# Side-chain substitutions in a minibinder directed at PleD

A helical lysine, ringed by tyrosines and a glutamate from the starting binder, was the most distinctive residue of the target site. The target was the response regulator PleD from *Paeniclostridium sordellii*, or possibly one domain of it, and the binder was a helical protein of 86 residues. All structures were predicted, and all outcomes were computed from them rather than measured.

Target sequence: MTNLYNRKYLDYYMKKNKKHIVNNNISVILTDIDYFKNYNDSYGHIKGDKVIKEVANSIIENIKNYGIAIRYGGEEIVIVLPNTNIDEAKIIANKIQSSISEKNIEHKHSNVSDKLTISMGVYSKVYLYNDNIYSIIDNADKALYKAKSNGKNRYEIH

Starting binder: DETFLDQLREGYESTNPRYRAFYRRFFAEHRAVIETGDDDAIFEAWQAFVDANWDDYLAAEKEVVEENFGGPPAGVEFHLLLFRNR

Modelled complex:
Amino acid sequence: MTNLYNRKYLDYYMKKNKKHIVNNNISVILTDIDYFKNYNDSYGHIKGDKVIKEVANSIIENIKNYGIAIRYGGEEIVIVLPNTNIDEAKIIANKIQSSISEKNIEHKHSNVSDKLTISMGVYSKVYLYNDNIYSIIDNADKALYKAKSNGKNRYEIH
Amino acid sequence: DETFLDQLREGYESTNPRYRAFYRRFFAEHRAVIETGDDDAIFEAWQAFVDANWDDYLAAEKEVVEENFGGPPAGVEFHLLLFRNR
């Protein structure tokens, strides 16, 4: 029910735009909703689905024409930003964090805040001809893990 | 190793009629550069062709995205614009 694309589209997007992407900076931001299982257990899956949609909309609004957002897992959203360096990706990550904070979504069963928060992992590199986008996402996942380990409600960089 | 021309041939053979027609028009109008086999020159010609025919290209892409991925058509033009006017 989100306006997000899937992994199949990610494969299409990367193949179609390879000539534009190769030898340029690419950034990936992997997002995860903090304590989302607790949210669903407390508020029900209908409200949980609405929350995923609201988070997805905040992401889409803040990435605009800089990239795409892919629903990567149940509550995981990957953001792929071609021609985007680490400093630009950090600005986008901050805007997404602020946008979600401004929605002021109640989460009484989070151990981080009384509001819904997200954690994000950021990774950037120059995309080489033989690179694989999934390897780049794996590096963003390492940063996401660090964000969660450091207290959630933040982004980290790998 | 897949060339850019190899990628364009996939569109030429697409099962989607609008998408296929757009690519086949490119081949028909750019035979000379395609025959050179110069992948960079072909890519530059393609970019110019897409820019000159943006509305047709976008309509074709929206159909393929809707058919194969179920996504909203509006999302397609946002990420395609990334490479046109960044």

Each design was built on, and compared with, the best one so far, called the incumbent.

## 1. Q7W

For Q7W, the predicted affinity showed a steep decline from the starting incumbent. In the binder's first helix, Q7 had only grazed target K15 and K16, and the variant could not be placed reliably. A bulky indole may have fitted poorly beside these lysines.

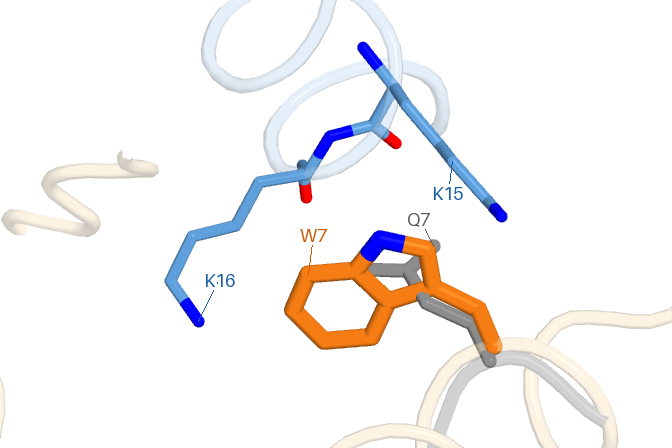
Q7W laid onto the earlier pose, with the old side chain gray, the new one orange and target K15 and K16 blue. Dashes in these pictures mark polar contacts in a single prediction; the text follows the consensus of the predictions, so the two can differ.

## 2. P73V

In the prediction, the P73V variant seemed to bind far less strongly than the incumbent. P73, at the start of helix 5, had made no consistent target contact, and the variant had no dependable binding geometry. The contacts did not explain the loss.

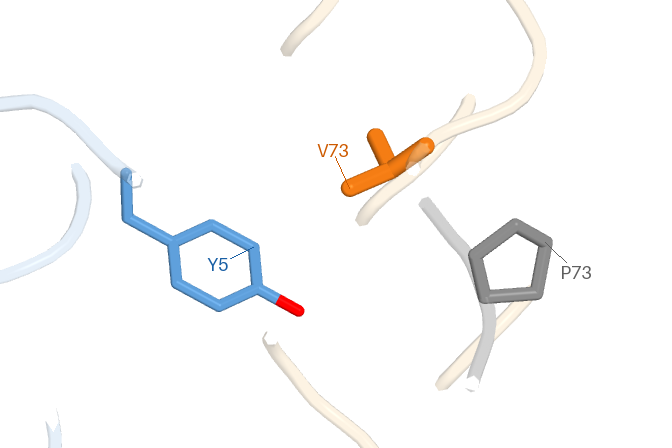
P73V laid onto the earlier pose, beside target Y5.

## 3. F43E

Swapped into the incumbent, F43E severely impaired modelled binding. F43, in helix 3, had rested against target K19 and H20, whereas the variant found no convincing pose. Binder D39 and D40 already paired with K19, so another carboxylate probably offered little in exchange for the ring's nonpolar surface.

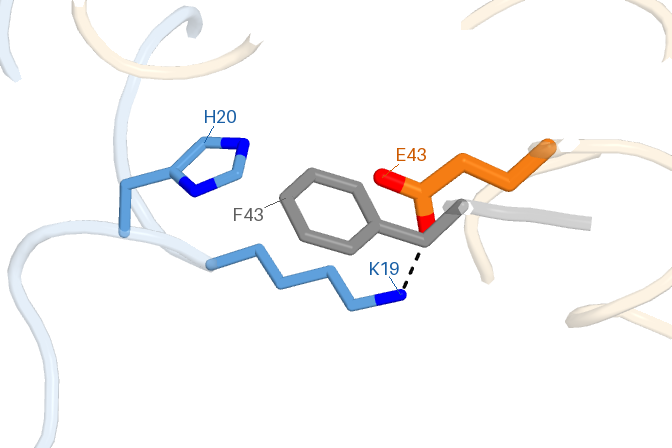
F43E with target K19 and H20.

## 4. P73V, L81R and F83W

The predicted affinity conferred by P73V, L81R and F83W trailed far behind that of the incumbent. Of these helix 5 positions, only F83 had engaged the target consistently, through Y13, N17, H20 and P82. The variant's placement was uncertain, and blame could not be apportioned, although P73V had already fared badly alone.

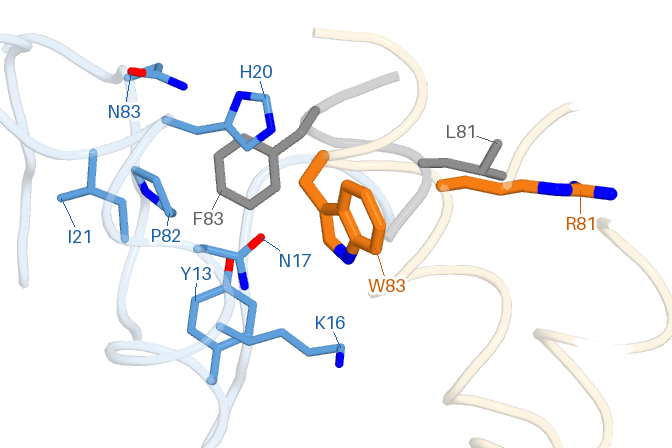
F83W and L81R among target residues including Y13, N17, H20 and P82.

## 5. G75L, L81R and F83W

G75L, L81R and F83W together left a design that was predicted to bind more strongly. Where G75 had scarcely reached target Y5, leucine lay against N3, Y5 and I60. Binder R81 leaned on target N65 and hydrogen-bonded to its backbone. W83 kept contact with target H20 and gained a hydrogen bond to N17, which a phenylalanine side chain cannot supply.

Binder R86 lost its backbone hydrogen bonds to target P82 and N83. The added packing and polar contacts plausibly outweighed this, but no substitution could be credited individually. All three entered the incumbent.

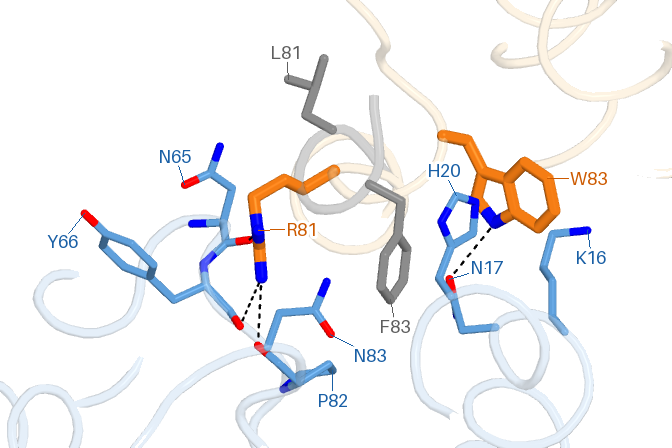
F83W and L81R with target residues including N17, H20 and N65.

## 6. P73V

When P73V was made in this new background, the affinity prediction showed an improvement over the incumbent. Proline and valine both merely brushed target Y5, and binder L75 lost its contact with that ring, so the contacts did not account for the gain. Given design 2, the effect apparently depended on the other changes in helix 5. V73 was retained.

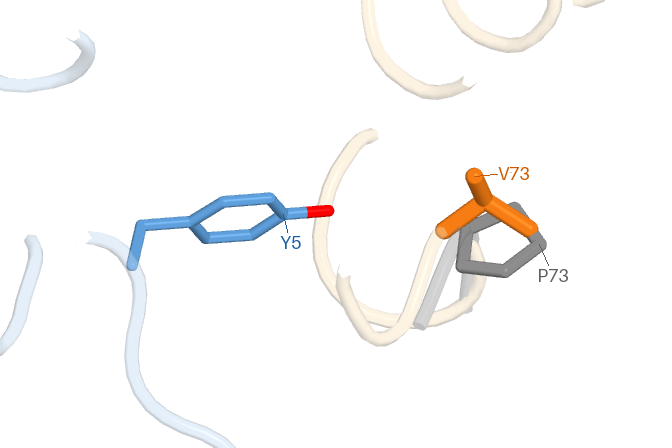
P73V beside target Y5.

## 7. W46F

The W46F variant appeared, by computation, to bind more strongly than the incumbent. Neither ring at this helix 3 position touched the target consistently. The smaller one may have altered the binder's own packing, but the contacts offered no explanation. F46 was carried forward.

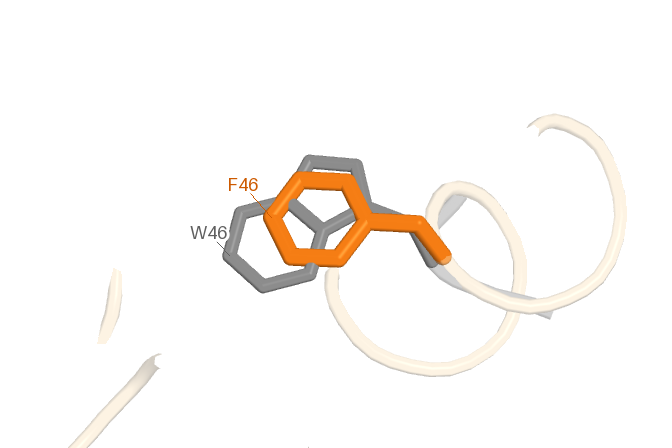
W46F, with no target residue close enough to be drawn.

## 8. L82R

Introduced into the incumbent, L82R greatly impaired predicted binding. Binder L82, in helix 5, had nestled against target N17, H20 and P82, with its backbone hydrogen-bonded to H20. Arginine instead lay along target N65 and Y66 and bonded to the backbone of Y66 and P82, while binder H79 lost its hold on target Y9. The new hydrogen bonds apparently did not repay the disturbed packing.

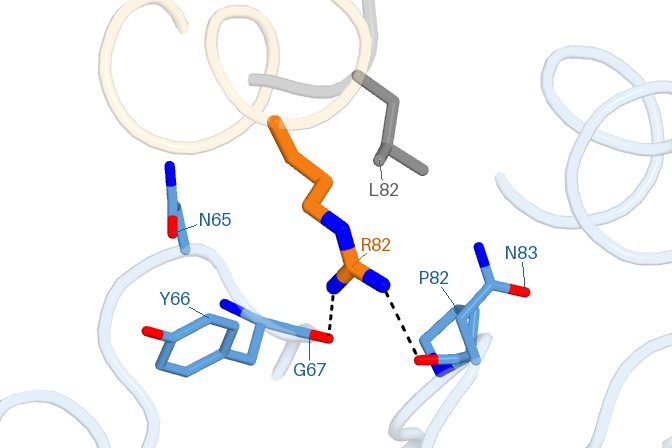
L82R near target N65, Y66 and P82, with the old binder laid onto the new pose.

## 9. L82Y

The computed affinity conferred by L82Y fell far below the incumbent's. Tyrosine also gave up the leucine's contacts, settling against target N65 and Y66 and hydrogen-bonding to N83. Binder L75 lost target I60, and binder F69 and P72 lost interactions with target Y5. The large, polar-tipped ring seemed to shift the wider interface.

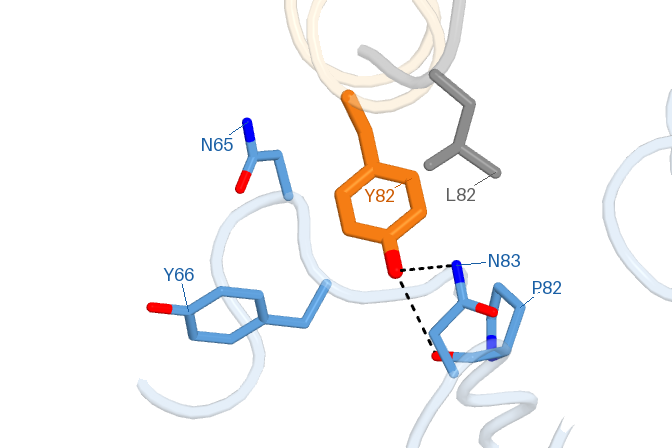
L82Y near target N65, Y66 and N83, with the old binder laid onto the new pose.

## 10. F43Y, E61L and F78L

F43Y, E61L and F78L left a much weaker predicted binder. F43 had covered target K19 and H20, and F78, in helix 5, had lain against target K64 and N65. E61, in helix 4, had formed a salt bridge with target K16 and a hydrogen bond with Y12, neither of which a leucine side chain can make. That loss was a plausible cause, but the substitutions were not separated and no reliable pose emerged.

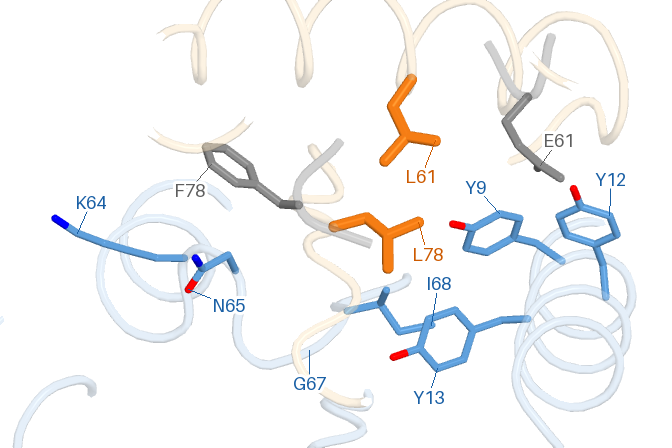
F78L and E61L among target residues including Y12, K64 and N65.

## 11. E10I

For E10I, the modelled affinity registered a sharp decline from the incumbent. E10, in helix 1, had formed a salt bridge with target K15, and the variant could not be docked with confidence. Isoleucine cannot pair with a lysine's charge, and the bridge remaining from binder E2 was apparently insufficient.

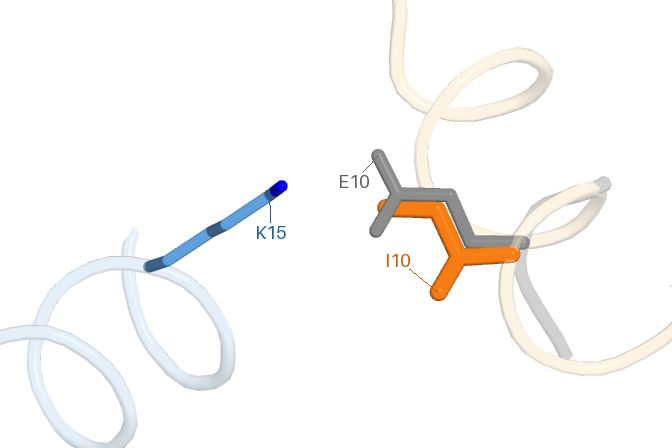
E10I laid onto the earlier pose, beside target K15.

## 12. L82Q

The L82Q variant was predicted to bind far less strongly than the incumbent. Glutamine left the leucine's place at target N17, H20 and P82, touching N65 and hydrogen-bonding to Y13 and the Y66 backbone. Binder Q47 lost its bond to target H20, and binder V65 its contact with Y9. Since glutamine is near leucine in size, bulk alone seemed unlikely to explain the losses here; polarity was the common feature.

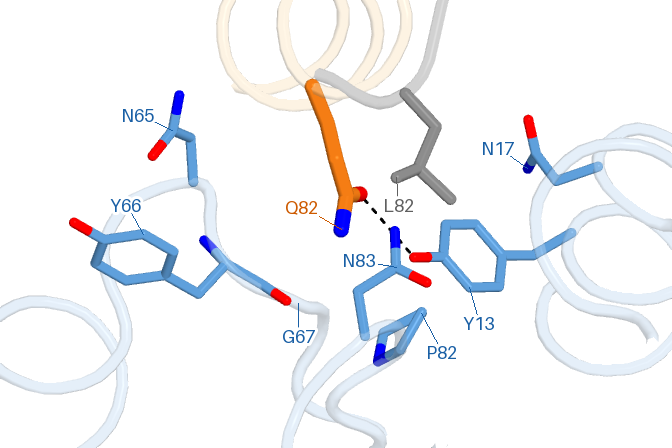
L82Q with target residues including Y13, N65 and Y66.

## 13. F78Y, H79L and L82K

Placed in the incumbent, F78Y, H79L and L82K heavily impaired computed binding. H79 had sat among target Y5, Y9, Y13 and I68, making a side-chain hydrogen bond to Y9 that leucine could not reproduce. F78Y added a hydroxyl near target K64 and N65, and L82K put a charge where polar residues had already fared poorly. With no trustworthy pose, their separate effects remained unknown.

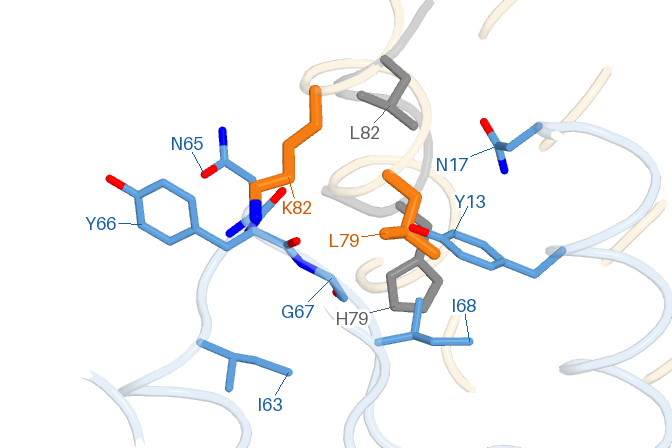
H79L and L82K laid onto the earlier pose, near target residues including Y13, N17, Y66 and I68.

## 14. F69Q

The expected affinity conferred by F69Q lagged far behind the incumbent's. F69, in helix 4, had been surrounded by target Y5, K8, Y9 and Y12, and the variant lacked a credible pose. A flexible amide was probably a poor replacement for a broad nonpolar ring among these tyrosines.

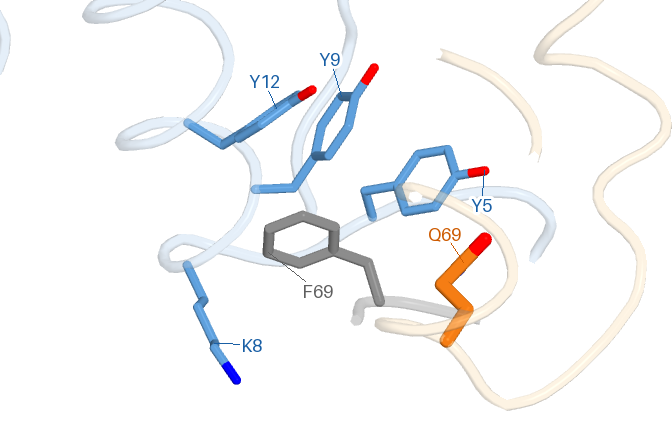
F69Q laid onto the earlier pose, with target Y5, K8, Y9 and Y12.

## 15. V76T

V76T left the design a much weaker binder in the prediction. V76, in helix 5, had only skimmed target Y5, and threonine made no lasting contact. Binder W83 lost target K16, while a few contacts formed elsewhere. These shifts did not explain so large a loss from exchanging a methyl for a hydroxyl.

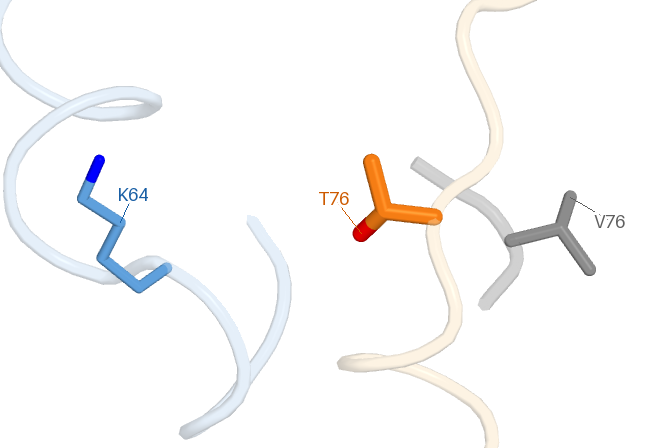
V76T near target K64, with the old binder laid onto the new pose.

## The resulting design and what the target favored

Design 7 was the best overall, carrying W46F, P73V, G75L, L81R and F83W. Its interface was modelled with confidence, and its predicted binding far exceeded that of the starting binder.

Final binder: DETFLDQLREGYESTNPRYRAFYRRFFAEHRAVIETGDDDAIFEAFQAFVDANWDDYLAAEKEVVEENFGGPVALVEFHLRLWRNR

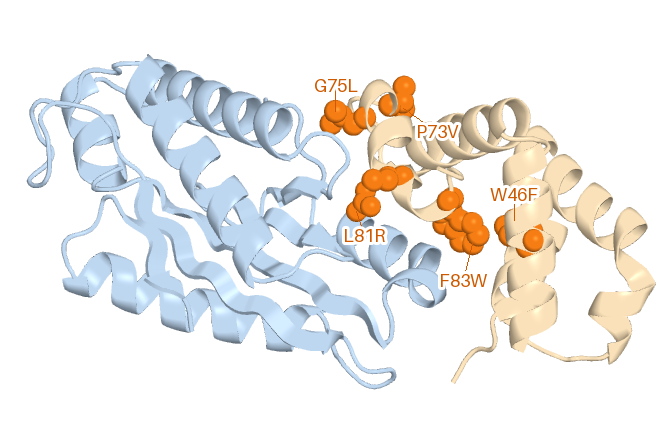
The final complex, with the target pale blue, the binder pale orange and side chains differing from the start as orange spheres.

The predictions favored acidic side chains facing the target's lysines: binder E2 and E10 at K15, E61 at K16, and D39 and D40 at K19. They also favored aromatic packing, with binder F69 in the target's tyrosine cluster and F43 over K19 and H20. Among these, only positions 10, 43 and 69 were tested singly.

Helix 5 carried much of the remaining interface. The models preferred compact, nonpolar leucine at binder position 82, beside F78 and the hydrogen-bonding H79, and supported L75, R81 and W83 as a group. F46 helped despite making no consistent contact, as did V73 once that group was present. The predictions argued against tryptophan at binder position 7, threonine at 76, removing the charge at 10, and trading the nonpolar packing at 43, 69 or 82 for polar or charged groups.